Target, a DUF2383 domain-containing protein from Clostridia: MKEKSRTEEFLNKVYENAEMCCESISMITEKVEDPSLLSELQSEHRDYTDLSGEAVNLLAKENKLPKEKGPLAQFGVWSGIQMNTAFDKSPDKIAEMMMQGSMMGVIDMSRTLKEYGDTPEDCRKLGENLIKLEENSIQKMKQYLG

Starting design, a 93-residue minibinder: SRREAVRARLRANRDDLDEFVEDLFNGNVTEDNIDDQVDRLADIAGLELNTEEDREIFRIFLRQIVDLVDRGATRDRIREILAEFHEGMAQFQ

Structure prediction before any mutation:
Amino acid sequence: MKEKSRTEEFLNKVYENAEMCCESISMITEKVEDPSLLSELQSEHRDYTDLSGEAVNLLAKENKLPKEKGPLAQFGVWSGIQMNTAFDKSPDKIAEMMMQGSMMGVIDMSRTLKEYGDTPEDCRKLGENLIKLEENSIQKMKQYLG
Amino acid sequence: SRREAVRARLRANRDDLDEFVEDLFNGNVTEDNIDDQVDRLADIAGLELNTEEDREIFRIFLRQIVDLVDRGATRDRIREILAEFHEGMAQFQ
């Protein structure tokens, strides 16, 4: 009982973080004009979508559905992107936003993994894979700075 | 779709939207009248404010828009952002 409840909590945190990445990228790509950056973001979107799907599959094994975000959280992501790109949509600015968001994701998931160290390994591996995707994104985005 | 419905309402209410934009640029959207302006903005697109959360989203958005105007955003840019906001909020109805 208690272990299953913590496993669901952990998987929802992975799902929420992966979905935030997917939604952020979708909104950001609407501002992107550079073909190379667009191609990279589309590739990252697919990777986060696949990871989000894995979280859903693991939740389904627990007979659970993913927890959806409310309107305020979704607005927060949208508005942050609008405010940051209001005057500057350059690859430099977009890369900066991506790197900031990805690092926040790494920090959050790293803390979550320590907090939920008592969950099954296959679930924790998914969180580790999310961190790897976010770290890889940071390295890729560095090419567009400047 | 709900996005297309909002686009149609914005076209039908273009004069109201134009007047709202002028009020923004003239400094007539303020904390003193923000709740009235929230209702006004929602009405232009035919969106319902059914919860306090919906109202808070509109308040936060309006404060951000006023800030963009103060920072030198153009009327055209503000119109684009307003349209995107209205269409996005339609998804939460």

The site is a largely hydrophobic helical stretch of the target, comprising P71, L72, Q74, F75, W78, S79, Q82 and M83, flanked by loop residues G70, A86 and F87. The binder faces it with helices 3 and 4 and the loop between them. All structures and binding effects described here are computed, not measured. Each mutant is made from and compared with the current lead, initially the starting design, and its mutations carry forward only if it becomes the new lead.

## Mutant 1: Q64R

Q64R reduces predicted target engagement relative to the current lead. Binder Q64, in helix 3, rests against target M83, whereas the arginine mutant has no reliable bound pose. A longer, positively charged side chain may be hard to accommodate beside the nonpolar methionine.

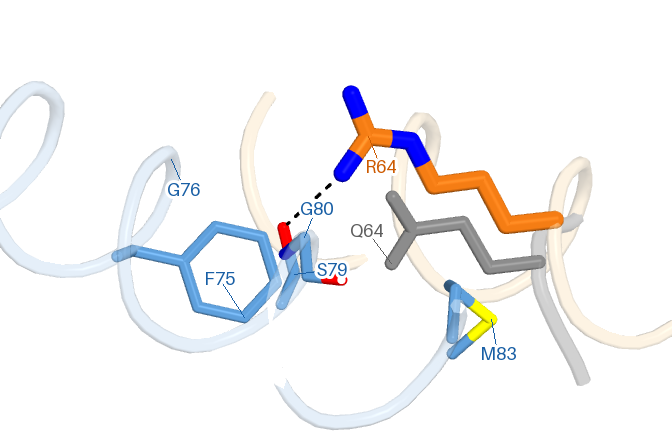
Q64R near target F75, S79 and M83, with the old side chain in gray, the new one in orange and target residues in blue. These views use one predicted model apiece and draw its polar contacts as dashes; some don't hold up in repeat predictions, and the text doesn't count them.

## Mutant 2: F61I

Mutant F61I is modelled as a compromised binder. In the lead, F61 of helix 3 meets the aromatic target residues F75 and W78; with isoleucine, the binding geometry is uncertain. Isoleucine is still hydrophobic, which suggests that the reach or flat face of the ring matters here.

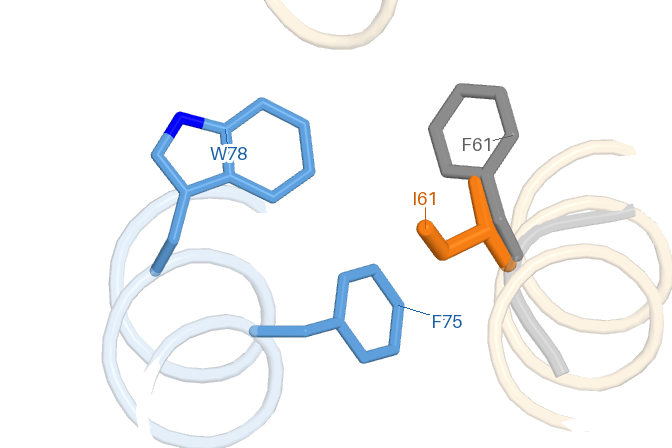
F61I overlaid on the earlier design's pose, with target F75 and W78.

## Mutant 3: D67E

The predicted affinity of D67E is lower than that of the current lead. Binder D67, in helix 3, only grazes target M83, and the mutant cannot be placed with confidence. Glutamate keeps the charge and adds just one methylene group, so this marginal contact does not explain the loss.

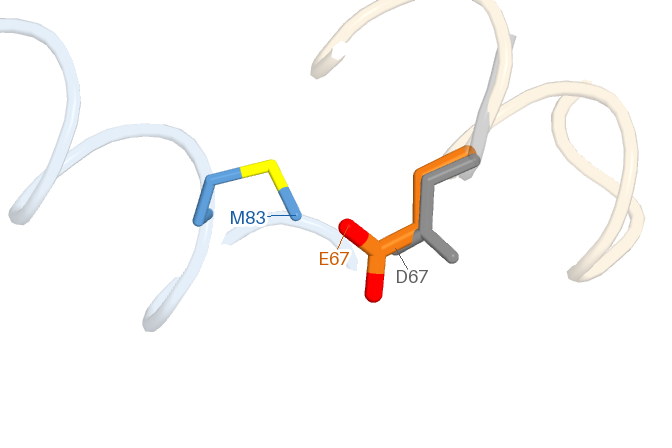
D67E beside target M83.

## Mutant 4: R77A+F92Y

With R77A+F92Y, the design is expected to bind worse, and no dependable complex emerges. In binder helix 4, R77 hydrogen-bonds to the backbone of target A86 but lies near the like charge of target K31, while F92 contacts target P71 and Q74. Alanine removes both the charge and the hydrogen-bonding group, and tyrosine adds a polar hydroxyl. Either mutation could be responsible.

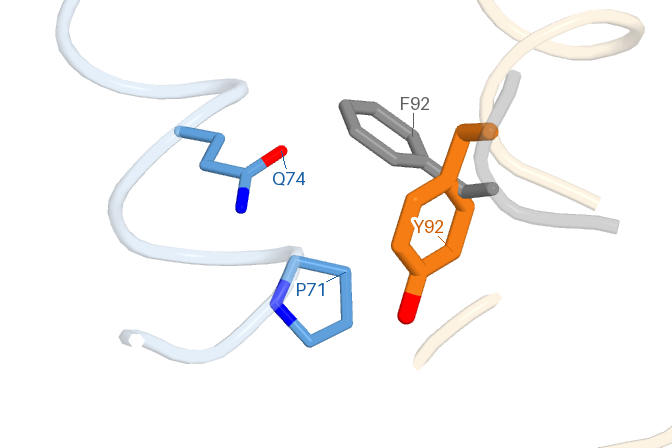
F92Y with target P71 and Q74.

## Mutant 5: L68A

The computed effect of L68A is reduced target engagement. Binder L68, in helix 3, touches target M83, A86 and F87, where the target helix gives way to a loop. The mutant has no well-defined pose, plausibly because a methyl group is too small to fill this hydrophobic patch.

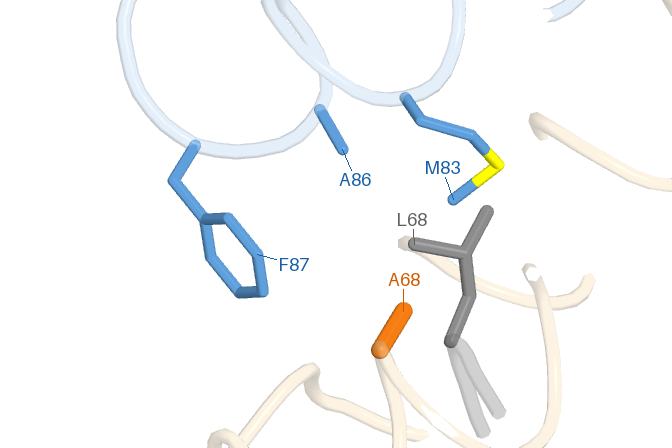
L68A with target M83, A86 and F87.

## Mutant 6: D54L

Mutant D54L is predicted to be a greatly improved binder and becomes the current lead. Neither aspartate nor leucine at this helix 3 position makes a persistent target contact, and the hydrogen bond from binder R77 to the target A86 backbone is lost. The contacts therefore do not explain the gain. Leucine favors helices more than aspartate does, so it may steady the segment bearing the binder's interface residues E53 and I57.

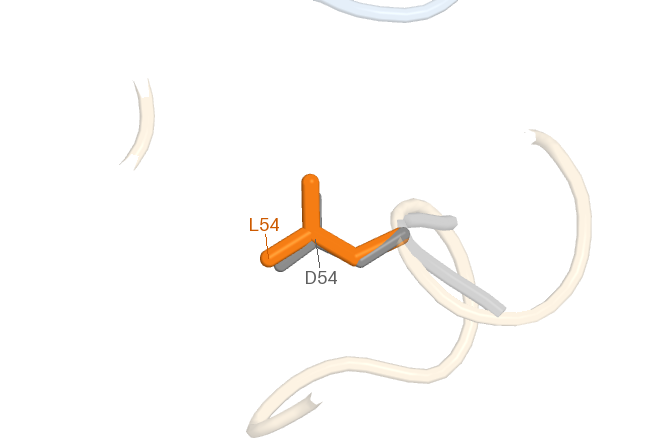
D54L, with no target residue close enough to be drawn.

## Mutant 7: L68F+R71E

Compared with the current lead, which now carries D54L, L68F+R71E has far lower predicted affinity. In binder helix 3, L68 lies against target M83, A86 and F87, and R71 also leans on F87. The mutant's placement is unresolved. A rigid ring may crowd the leucine's space, or the shorter, acidic glutamate may cover F87 poorly, but the two effects cannot be separated.

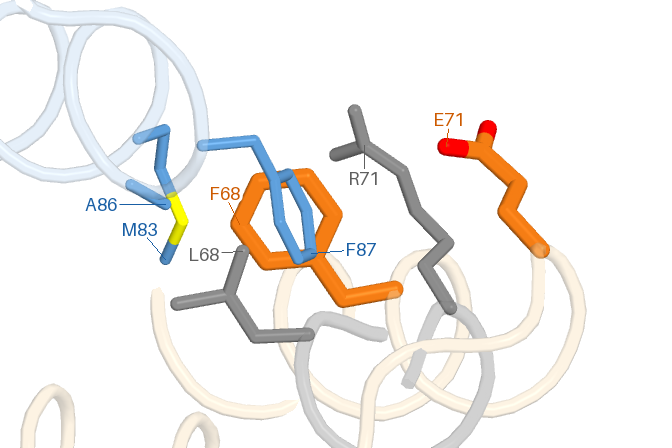
L68F+R71E with target M83, A86 and F87.

## Mutant 8: Q64K

With Q64K, the design is expected to bind much worse. In the current lead, binder Q64 hydrogen-bonds to target S79 as well as touching M83, while the lysine mutant yields no trustworthy pose. Together with Q64R, this suggests that a neutral amide suits this uncharged surface better than a long cation.

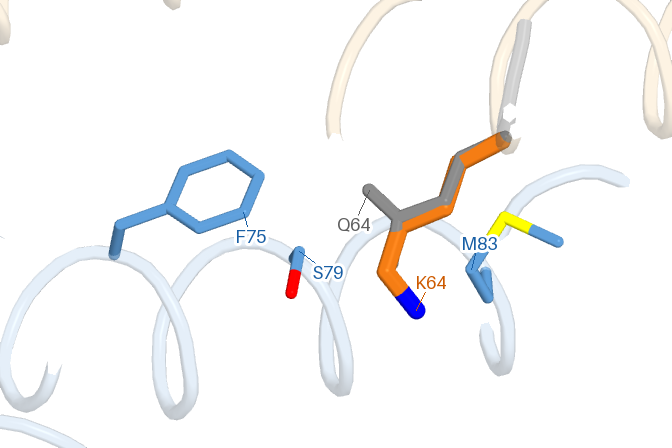
Q64K with target F75, S79 and M83.

## Mutant 9: I60V+Q64W

I60V+Q64W sharply reduces predicted engagement and leaves the bound arrangement uncertain. Binder I60, in helix 3, contacts target F75, and valine offers one carbon less for that contact. Tryptophan puts a bulky ring where binder Q64 meets target S79 and M83. Lost packing, crowding or both could underlie the result.

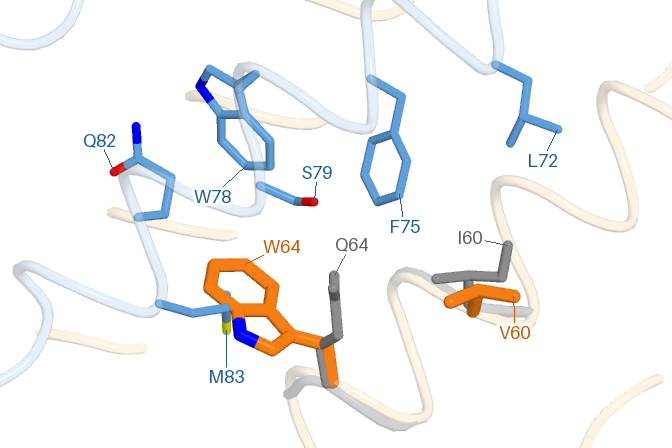
I60V+Q64W overlaid on the earlier design's pose, with target L72, F75, W78, S79, Q82 and M83.

## Mutant 10: A73K+F92Q

Mutant A73K+F92Q is modelled as a severely compromised binder with no reliable pose. In the lead, loop residue A73 sits against target F87, and F92 covers target P71 and Q74 at the opposite end of the site. Both mutations put polar groups in place of nonpolar ones, so either could weaken the packing.

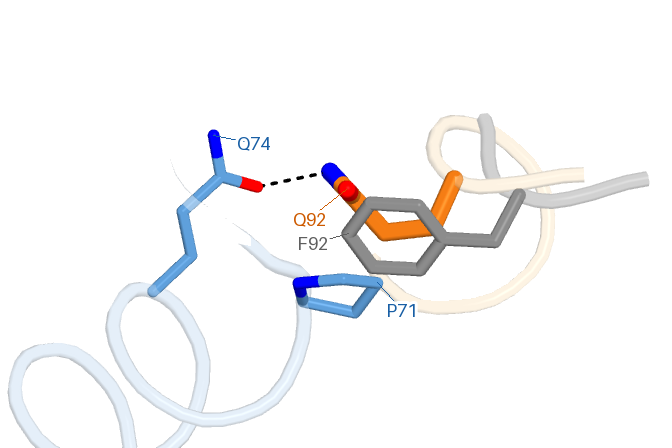
F92Q with target P71 and Q74.

## Mutant 11: E84Y+F85V

The computed affinity of E84Y+F85V is far below that of the current lead. In the lead's helix 4, E84 only brushes target K31, W78 and Q82, whereas F85 lies against target F75 and W78. The mutant's contacts cannot be assigned reliably. Losing the F85 ring is a plausible cause, although the added tyrosine may also contribute.

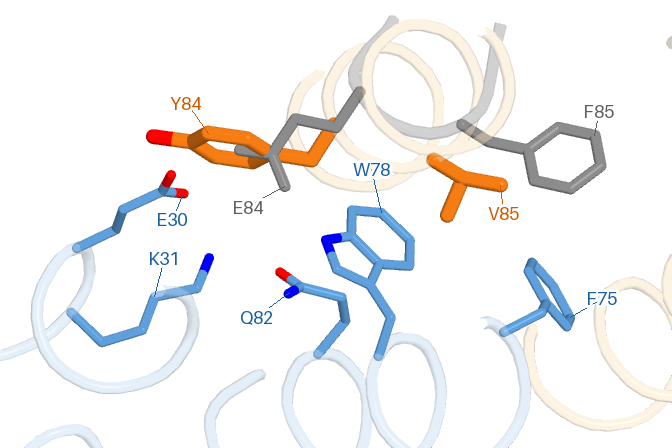
E84Y+F85V with target E30, K31, F75, W78 and Q82.

## Mutant 12: F85Y

With F85Y, predicted binding is much worse. Tyrosine preserves the ring that binder F85 presents to target F75 and W78, yet no convincing complex results. Its hydroxyl may lack room or a hydrogen-bond partner among these rings, so aromatic character alone appears insufficient.

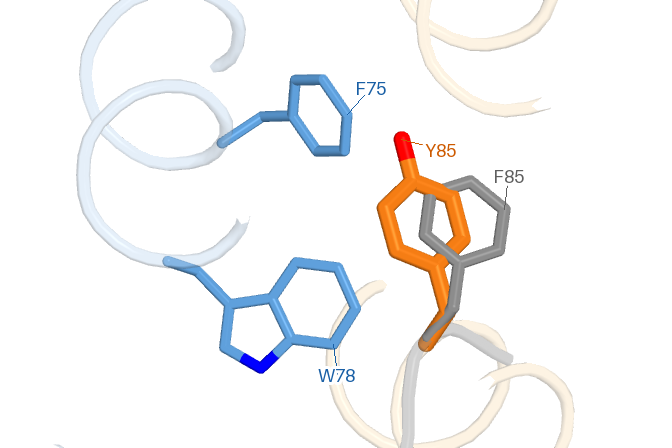
F85Y overlaid on the earlier design's pose, with target F75 and W78.

## Mutant 13: A73D+Q91M

The modelled effect of A73D+Q91M is a large drop in engagement, with an ill-defined pose. Binder A73 contacts target F87, while Q91 in helix 4 has only slight contact with target Q74. As in the mutant containing A73K, a charge beside the phenyl ring may be unfavorable, but neither charge is tested alone.

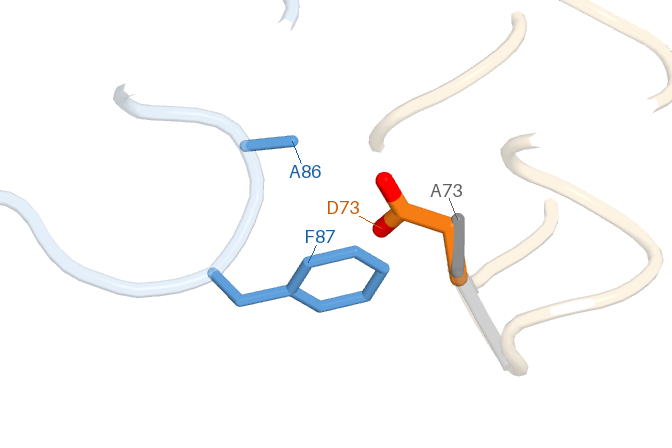
A73D overlaid on the earlier design's pose, with target A86 and F87.

## Mutant 14: E53Y

Mutant E53Y is predicted to be a much weaker binder. Binder E53, in helix 3, nestles against target P71 and L72 and hydrogen-bonds to the L72 backbone. A carboxylate is well suited to the exposed backbone amides at the start of a helix. Tyrosine probably cannot reproduce this interaction, and the mutant has no clear placement.

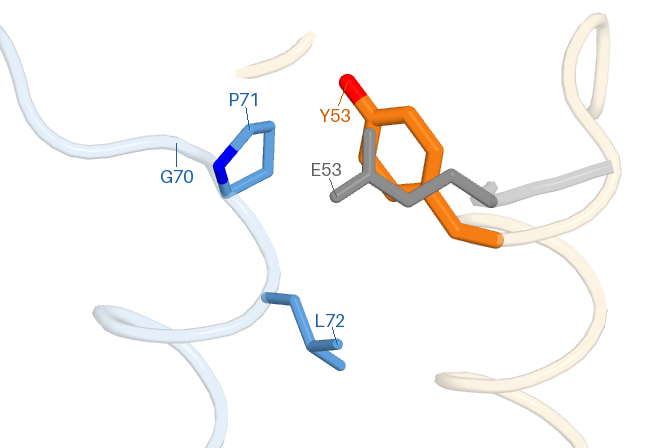
E53Y with target G70, P71 and L72.

## Mutant 15: R71V

The predicted affinity of R71V is far lower than that of the current lead. Valine still touches target F87, as binder R71 does. Elsewhere, binder Q64 loses its hydrogen bond to target S79, and binder R77 regains its bond to the target A86 backbone. The short, branched valine may cover the ring less well or unsettle the end of helix 3, subtly shifting the interface.

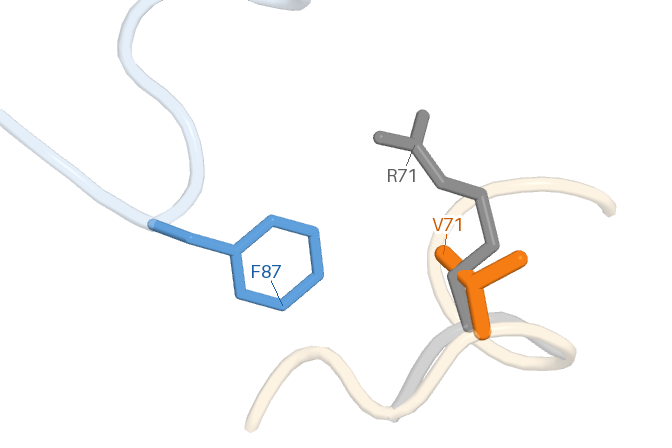
R71V beside target F87.

## Mutant 16: L68Y

With L68Y, the design is expected to bind much worse. The fit of binder L68 against target M83, A86 and F87 gives way to an uncertain pose. Alongside L68A and the mutant containing L68F, this points to a space suited to a medium-sized aliphatic side chain.

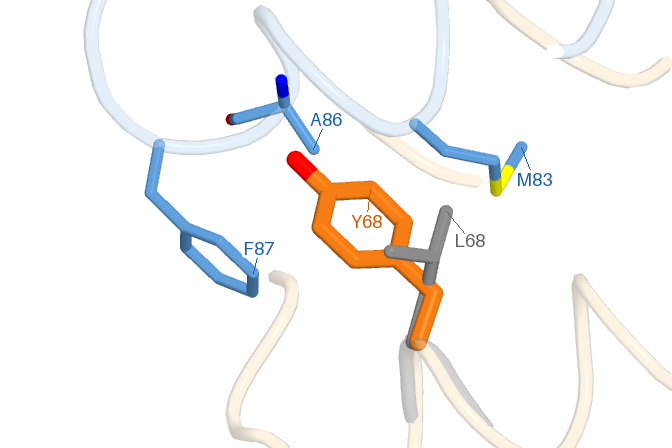
L68Y overlaid on the earlier design's pose, with target M83, A86 and F87.

## Mutant 17: G72R

G72R leaves predicted engagement comparable to the current lead and is not carried forward. Glycine and arginine at this binder loop position both make only glancing contact with target F87. The added side chain probably points toward solvent, where its charge costs little and contributes little.

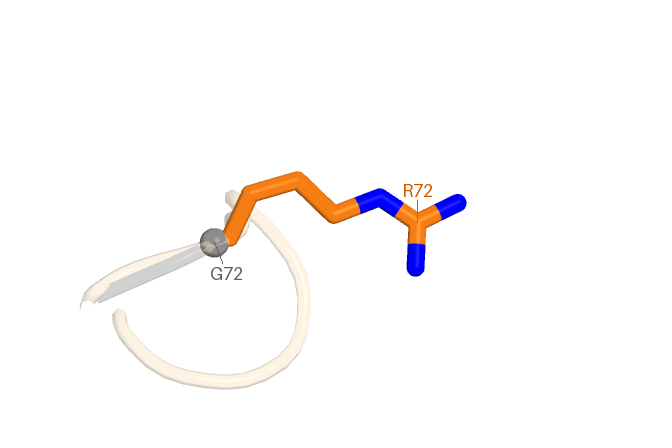
G72R, with no target residue close enough to be drawn.

## Mutant 18: A73V+R77W

Mutant A73V+R77W is modelled as an improved binder and becomes the current lead. Binder V73 keeps the loop's contact with target F87 using a larger nonpolar side chain. Binder W77 rests on target A86 and removes the positive charge near target K31, while binder I81 gains contacts with target W78 and Q82. Broader hydrophobic packing and relief of charge repulsion may both help, but neither mutation can be credited alone.

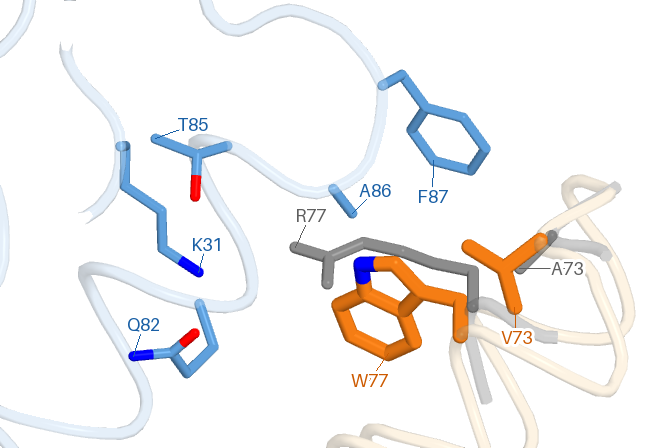
A73V+R77W with target K31, Q82, T85, A86 and F87.

## Final design and site preferences

The best design overall carries D54L+A73V+R77W: SRREAVRARLRANRDDLDEFVEDLFNGNVTEDNIDDQVDRLADIAGLELNTEELREIFRIFLRQIVDLVDRGVTRDWIREILAEFHEGMAQFQ

Its predicted binding is far better than that of the starting design, and its interface is modelled with confidence. Binder E84, which forms a salt bridge with target K31 in the starting design, here lies against target W78 and hydrogen-bonds to it. Binder Q64 touches target M83 without the hydrogen bond to S79.

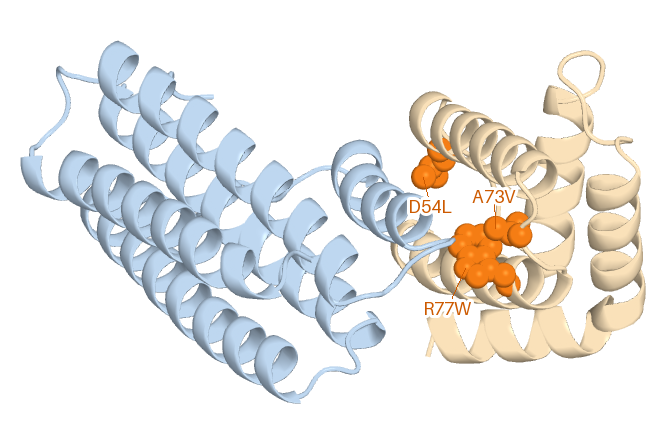
The final complex, with the target in pale blue, the binder in pale orange and the side chains of D54L+A73V+R77W as orange spheres.

The predictions favor a closely fitted, mostly hydrophobic binder face. At its center, binder I57 and I60 meet target F75, I81 meets target W78 and Q82, and phenylalanines at 61 and 85 each engage both target rings. At one end, binder E53 supplies a hydrogen-bond acceptor for the target L72 backbone, and F92 covers target P71 and Q74.

Toward target M83, A86 and F87, the preferred binder residues are a neutral glutamine at 64, leucine at 68, the long arginine at 71, and the hydrophobic pair V73 and W77. Leucine is strongly favored over aspartate at binder position 54, despite having no lasting target contact.

The predictions disfavor positive charge at binder position 64, alanine or aromatic rings at 68, valine at 71, tyrosine at 53 and, less certainly, charge at 73. Even the conservative mutations F61I, D67E and F85Y lower computed binding, which suggests that side-chain shape matters here as well as chemical class.